Student: An arginine sits among the prolines of a loop on our target, a Ktedonobacteraceae protein containing a peptidase S24/S26A/S26B/S26C domain. The binder facing it is an antibody Fv, numbered sequentially along each chain.

Target: MGCPFIGEVGGGFPSPAEGWRERALDISELLQDHREATFYMVVWGDSMQGAGIADGDLVVVDRALEAQNESIIIALVNDGFLVKRYTQREDGAVILYSAHPRFPPLPIMPQATFEVWGVVTYVVRSLRPGSSLRARLQRWGRREEP

Starting design: VH: QVQLQESGPGLVKPSETLSLTCTVSGFLGDNHYFHWVRQAPGKGLEWLGVIDIVGLDDYNTPFTSRLTISVDTSKNQFSLKLSSVTAADTAVYYCARDRLYVIEHWGQGTLVTVSS VL: EIVLTQSPDFQSVTPKEKVTITCRASQSVYGFVHWYQQKPDQSPKLLIKHADELMSGIPSRFSGSGSGTDFTLTINSLEAEDAATYYCQQSAGLPWTFGQGTKLEIK

This is the structural model for those sequences.
Amino acid sequence: MGCPFIGEVGGGFPSPAEGWRERALDISELLQDHREATFYMVVWGDSMQGAGIADGDLVVVDRALEAQNESIIIALVNDGFLVKRYTQREDGAVILYSAHPRFPPLPIMPQATFEVWGVVTYVVRSLRPGSSLRARLQRWGRREEP
Amino acid sequence: QVQLQESGPGLVKPSETLSLTCTVSGFLGDNHYFHWVRQAPGKGLEWLGVIDIVGLDDYNTPFTSRLTISVDTSKNQFSLKLSSVTAADTAVYYCARDRLYVIEHWGQGTLVTVSS
Amino acid sequence: EIVLTQSPDFQSVTPKEKVTITCRASQSVYGFVHWYQQKPDQSPKLLIKHADELMSGIPSRFSGSGSGTDFTLTINSLEAEDAATYYCQQSAGLPWTFGQGTKLEIK
Repeated sequence: MGCPFIGEVGGGFPSPAEGWRERALDISELLQDHREATFYMVVWGDSMQGAGIADGDLVVVDRALEAQNESIIIALVNDGFLVKRYTQREDGAVILYSAHPRFPPLPIMPQATFEVWGVVTYVVRSLRPGSSLRARLQRWGRREEP
Repeated sequence: QVQLQESGPGLVKPSETLSLTCTVSGFLGDNHYFHWVRQAPGKGLEWLGVIDIVGLDDYNTPFTSRLTISVDTSKNQFSLKLSSVTAADTAVYYCARDRLYVIEHWGQGTLVTVSS
Repeated sequence: EIVLTQSPDFQSVTPKEKVTITCRASQSVYGFVHWYQQKPDQSPKLLIKHADELMSGIPSRFSGSGSGTDFTLTINSLEAEDAATYYCQQSAGLPWTFGQGTKLEIK
């Protein structure tokens, strides 16, 4: 299900483009390269705040993508999920970085279990005052309960 | 290439506030952090604090009550204010940029002398 | 606070000789130690990041090693231009800290 795409907007006095009726834009279609491998997660905490990912945000995760250096990922470390910036040194060592000065880098030690669960591709955030996606998703989840 | 340039008064009176600005040429990314480091004459390097492009900051423990670091991304600038200065605050002040927790770029430094 | 202790504080060295500078951390910093060279009236210059990664443009006579708490900067066949003060620095935890410095002079 799509909505009209109206074009671009700047800081001036813009008019809607005449092409707004040509094609509907489905945001889920736009944001998923691999529909069967696309997942949504809610972020807890502030460790990625400097990368524009805040507590309570929804992230779009693609499990079919291969992480590159500096990809933002969902990491599975010792059976816990983390949102981090992924790096790998030339010697194969993996280091996960936060985007917050108070969160130190996390070297992945050889005895730890580690997996890139998926690559974070997009962030969705509510900008309405007093509204949060976490709360909306909780209400959505209750409607699905028998 | 990234370049950093410190600016501000070279002389500050005791008990007043030391104010410096660092102007950054080039791109400001979300994986960049900006640091202030100082060096008293003939002494070693002392880390003062850090800030990122969204204004998240942290300070070395002795400075938490006197030091403020701020950023203005519209001007590609970050600044330092150190209040209640004494002669012990006389130093060369450096701004520096880190990427992935490694400081690769330093400004040329500016000497600030605290004297009456 | 993680304290970095360098050794020696000062060394006078004959050209072409091997120089070893050590840096010991008060707790594990893993591989997050970086080495800087500072000449008089100049800003620090990054030589080696992550204990052993030589920066582009730095002569191959410089090398670094170590992990955990014990780190070493080595200069093979010292050149006159290497006379400077050398600092180790850790980025494993805030506050970031520097070693007290090692001053090298040429005999």

Tutor: Every structure and binding change here is computed from a model of the interface, and none is measured. We compare each mutant with the baseline, the best design so far.

Student: Heavy-chain N31 hydrogen-bonds to target E70. Is N31→Q likely to gain or lose affinity?

Tutor: It is predicted to lose affinity. Its pose is uncertain, but glutamine's extra methylene may make it too long here.

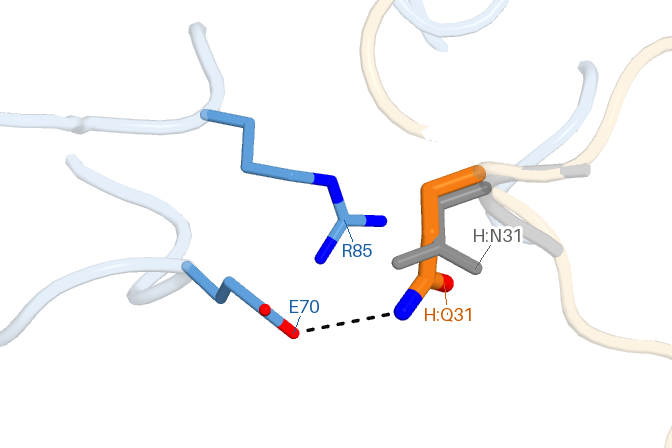
Heavy-chain N31→Q, with the old side chain gray, the new one orange, and target E70 and R85 blue. These views use one predicted model apiece and draw its polar contacts as dashes; a bond that most other predictions lack is treated as absent in the text.

Student: Light-chain L94 rests against target P101 and R102. What does L94→Y do?

Tutor: It lowers predicted affinity. No reliable pose emerges, though the larger ring might crowd the loop.

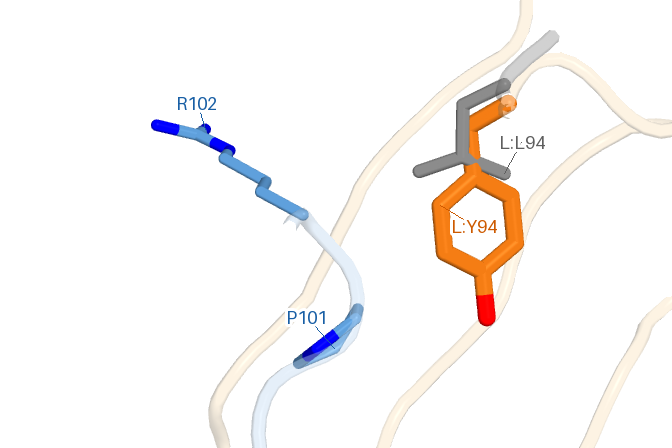
Light-chain L94→Y beside target P101 and R102.

Student: Heavy-chain N31 bonds to target E70, while heavy-chain V54 grazes target Q49 and G50. Do N31→R and V54→T together strengthen binding?

Tutor: No, modelled binding weakens. Arginine could in principle pair with glutamate, but without a dependable structure, neither substitution can be singled out.

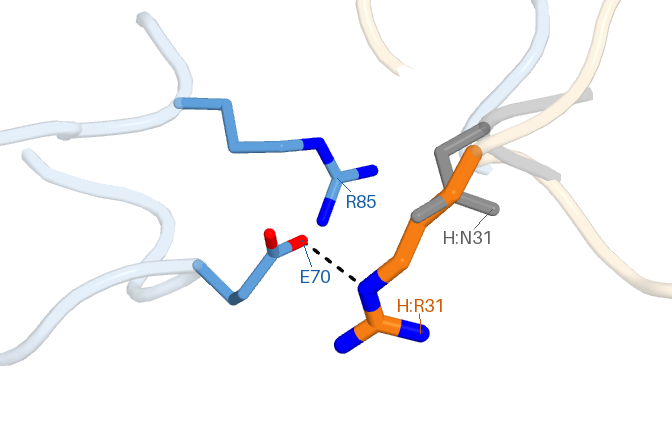
Heavy-chain N31→R near target E70 and R85.

Student: Does heavy-chain N31→T, replacing that same partner of target E70, make the binder stick better?

Tutor: Yes, predicted binding improves, and this becomes the baseline. Threonine lies against target R85 instead, while light-chain L94 loses its packing with target P101. A short, branched side chain probably fits better than a long one.

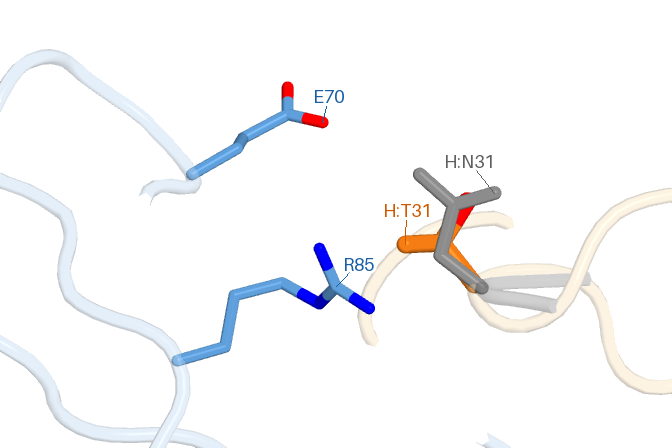
Heavy-chain N31→T with target E70 and R85.

Student: Heavy-chain D30 touches target A51 and forms a salt bridge with target R85. Should D30→Y gain or lose affinity?

Tutor: A large loss is predicted. The new contacts are unclear, but a bulky neutral ring cannot replace the charge pairing, which probably matters.

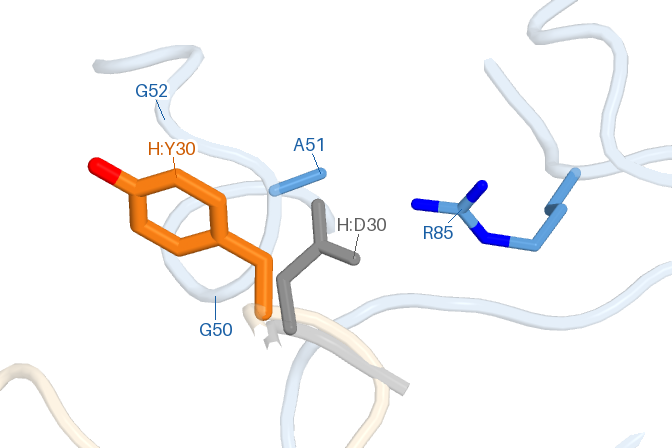
Heavy-chain D30→Y near target A51 and R85.

Student: Heavy-chain Y33 packs against target H100 and P101 and hydrogen-bonds to that histidine's backbone. Heavy-chain D52 skims target G50, A99 and P101. What do Y33→L and D52→P do?

Tutor: They sharply lower computed affinity and leave the pose unresolved. Proline might distort CDR-H2, though the pair's effects cannot be separated.

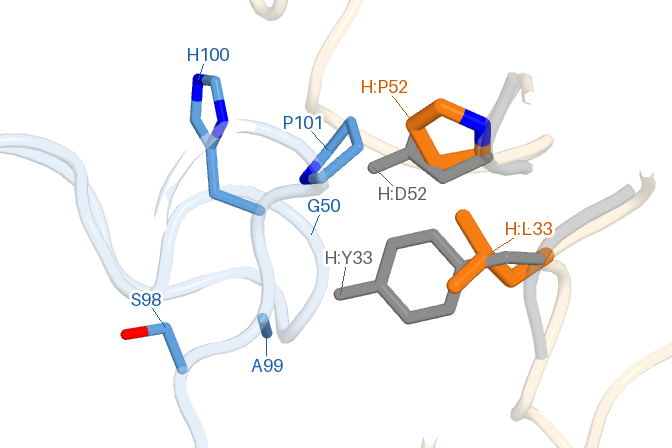
Heavy-chain Y33→L and D52→P, overlaid on the baseline pose near target G50, A99, H100 and P101.

Student: Back at the contact with target A51 and R85, does heavy-chain D30→S strengthen binding?

Tutor: No, predicted binding gets weaker. Serine still touches target A51 and hydrogen-bonds to target R85, but a neutral hydroxyl seems only a partial substitute for a carboxylate.

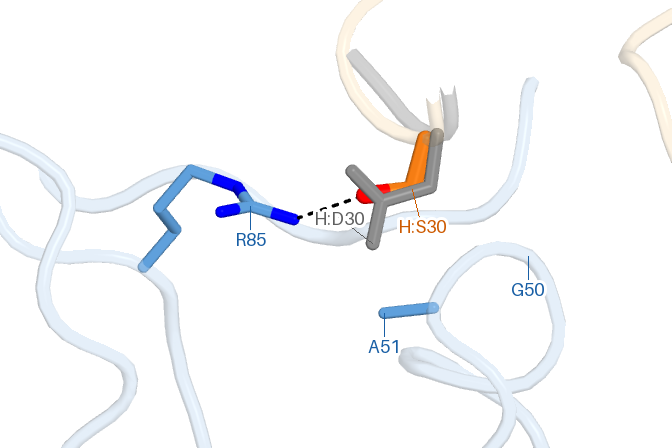
Heavy-chain D30→S beside target G50, A51 and R85.

Student: Light-chain F32 nestles against target I95, P105 and P107, and light-chain H50 brushes target R89 and Y97. Do F32→I and H50→E improve the grip?

Tutor: No, modelled binding is far worse, with no trustworthy pose. Losing a broad ring over that hydrophobic patch could be costly, but the glutamate may contribute too.

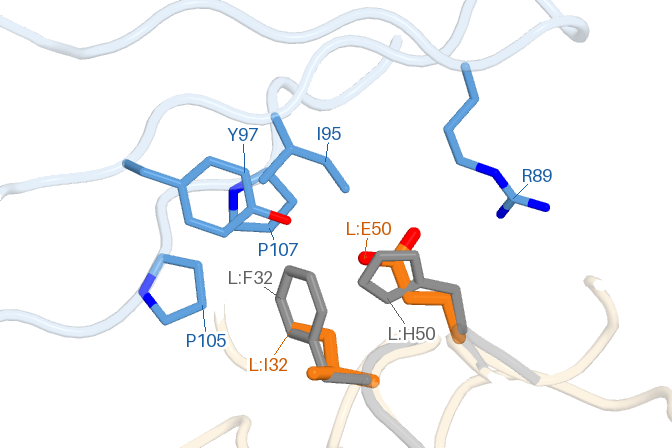
Light-chain F32→I and H50→E, overlaid on the baseline pose near target R89, I95, Y97, P105 and P107.

Student: Light-chain D52 forms a salt bridge with target R89. Would you expect a gain or loss from D52→W?

Tutor: A large predicted loss. Tryptophan's placement is uncertain, but removing the charge and adding bulk are both plausible causes.

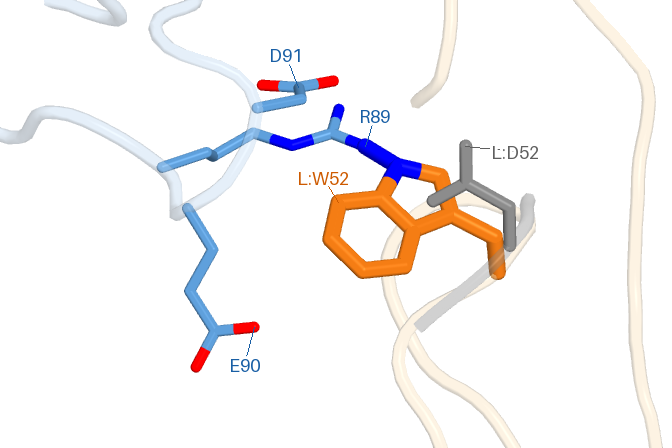
Light-chain D52→W near target R89, E90 and D91.

Student: Light-chain H50 lightly touches target R89 and Y97, as light-chain A92 does target P104 and P105. What do H50→W and A92→F do?

Tutor: They greatly lower expected affinity. Two larger rings may overfill the interface, but there is no firm pose to show whether either does.

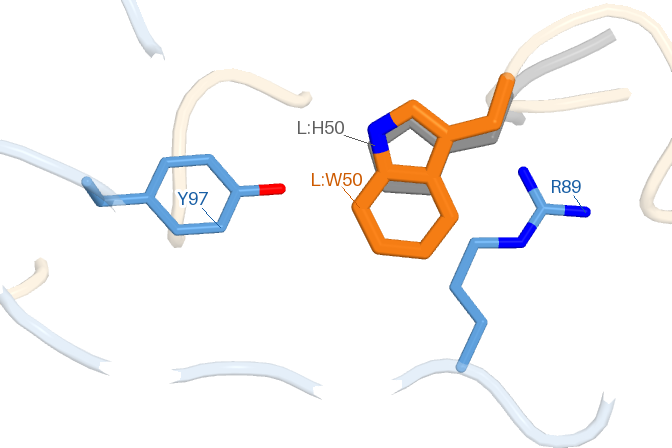
Light-chain H50→W beside target R89 and Y97.

Student: Heavy-chain Y33 still contacts target H100 and P101, including the backbone hydrogen bond. Does Y33→Q strengthen binding?

Tutor: Yes, predicted binding strengthens, so it joins heavy-chain T31 in the baseline. Glutamine keeps only the packing against target P101. Elsewhere, heavy-chain V54 settles against target G50, and heavy-chain Y101 loses its packing with target P104. The slimmer side chain may let the loops reseat, though these contacts do not fully explain the gain.

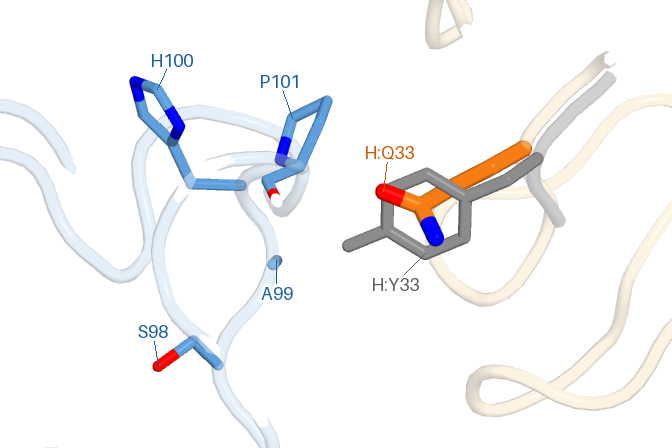
Heavy-chain Y33→Q with target S98, A99, H100 and P101.

Student: Light-chain A92 now just grazes target P104. Does A92→L make the binder stick better?

Tutor: No, computed binding stays roughly level, and the baseline keeps alanine. Leucine only skims target P104 and P105, apparently adding little useful packing.

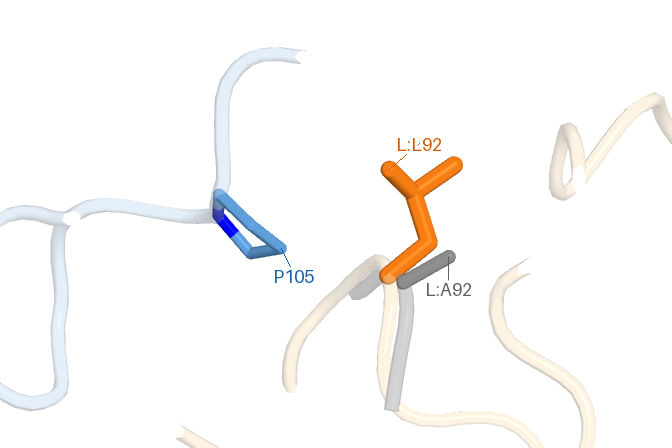
Light-chain A92→L near target P105.

Student: In this baseline, heavy-chain D58 leans on target R102, and heavy-chain R99 forms a salt bridge with target E70. Are D58→A and R99→H likely to gain or lose affinity?

Tutor: A gain is predicted, and both enter the baseline. Alanine scarcely reaches target P101 and R102, while histidine hydrogen-bonds to target E70. The shorter side chains may fit more easily, but the contacts offer no clear explanation, and neither substitution earns credit alone.

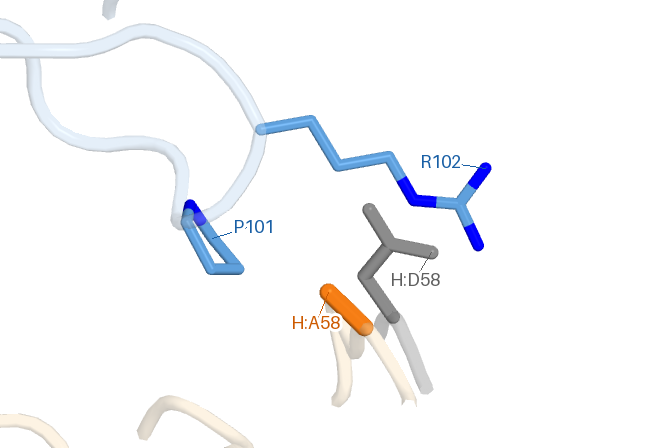
Heavy-chain D58→A beside target P101 and R102.

Student: Light-chain L94 packs against target R102. Does L94→T strengthen binding?

Tutor: No, predicted binding is about the same, so leucine stays. Threonine hydrogen-bonds to the backbone of target P101, and heavy-chain Y101 gains a bond to the backbone of target S98. These may simply offset the lost packing.

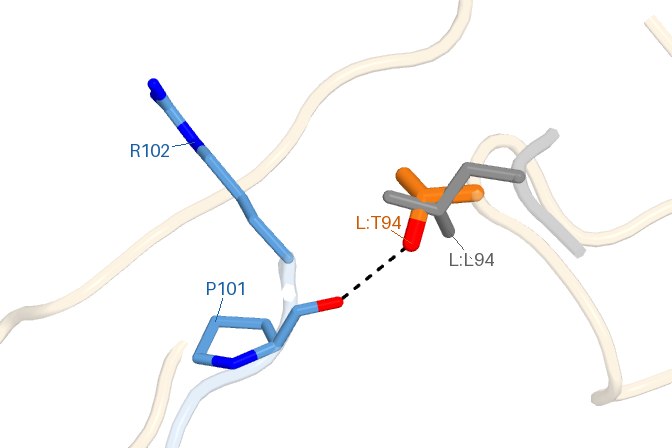
Light-chain L94→T with target P101 and R102.

Student: Heavy-chain A58 brushes target P101 and R102, and light-chain L94 rests on that arginine. Do A58→W and L94→N improve binding?

Tutor: No, modelled binding worsens. Tryptophan lies against target R102, and asparagine bonds to the backbone of target P101. However, heavy-chain Q33 loses its packing with that proline, and heavy-chain D57 loses its backbone hydrogen bond and salt bridge to the arginine. The new contacts seem to displace more useful ones.

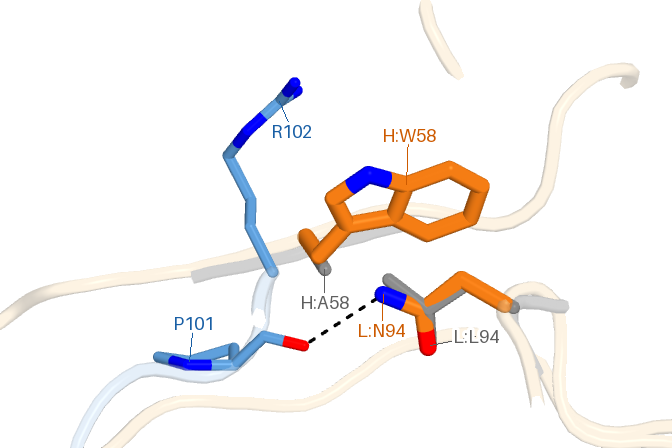
Heavy-chain A58→W and light-chain L94→N near target P101 and R102.

Student: Heavy-chain L100 sits against target E70 and Y97. Should L100→E gain or lose affinity?

Tutor: It is predicted to lose a great deal. Glutamate touches target T87 and Y97 and hydrogen-bonds to the threonine, but its negative charge lands near target E70. Repulsion probably outweighs the new bond.

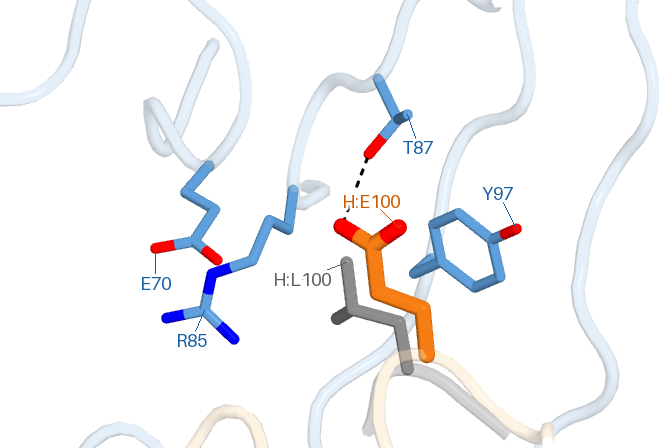
Heavy-chain L100→E among target E70, R85, T87 and Y97.

Student: Heavy-chain D30 touches target A51 and pairs with target R85, while light-chain E53 now only grazes target R89. What do D30→K and E53→M do?

Tutor: They steeply lower predicted affinity. Lysine retains the contact with target A51, and methionine packs against target R89, but the salt bridge to target R85 disappears. That loss is a likely cause, given the other heavy-chain D30 mutants, although methionine's effect is not isolated.

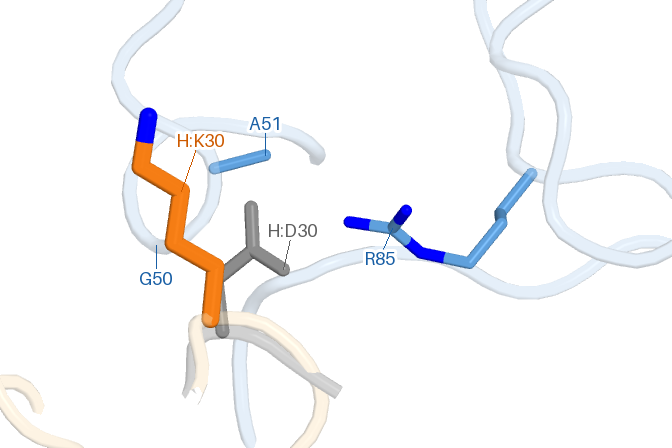
Heavy-chain D30→K beside target G50, A51 and R85.

Student: Which design ranks highest overall?

Tutor: The one carrying heavy-chain N31→T, Y33→Q, D58→A and R99→H, with the light chain unchanged. Its predicted binding is far better than the starting design's, and its interface is modelled with confidence.

Final design: VH: QVQLQESGPGLVKPSETLSLTCTVSGFLGDTHQFHWVRQAPGKGLEWLGVIDIVGLDAYNTPFTSRLTISVDTSKNQFSLKLSSVTAADTAVYYCARDHLYVIEHWGQGTLVTVSS VL: EIVLTQSPDFQSVTPKEKVTITCRASQSVYGFVHWYQQKPDQSPKLLIKHADELMSGIPSRFSGSGSGTDFTLTINSLEAEDAATYYCQQSAGLPWTFGQGTKLEIK

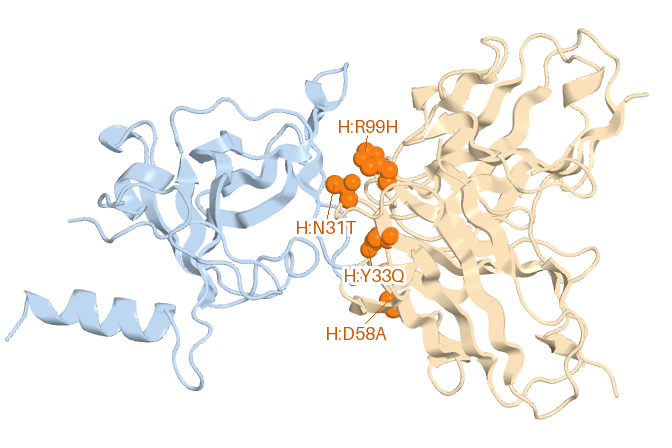
The whole final complex, with the target pale blue, the binder pale orange, and side chains that differ from the start as orange spheres.

Student: So what does this target want from a binder?

Tutor: The predictions favor aspartates facing its arginines: heavy-chain D30 at target R85, light-chain D52 at target R89, and heavy-chain D57 at target R102. Hydrophobic and aromatic side chains cover much of the rest. Heavy-chain L100 and Y101 meet target Y97, with the latter also bonding to the backbone of target H100 and F103. Heavy-chain L56 covers target P101, and light-chain Y30 and F32 flank target P107. Several of these positions are never varied alone, so their roles rest mainly on the modelled structure.

The predictions also favor compact threonine at heavy-chain 31, glutamine over tyrosine at heavy-chain 33, and alanine and histidine together at heavy-chain 58 and 99. They argue against removing the salt bridges to target R85 and R89, putting a negative charge beside target E70, lengthening heavy-chain 31, or crowding target P101 and R102 with added aromatic rings.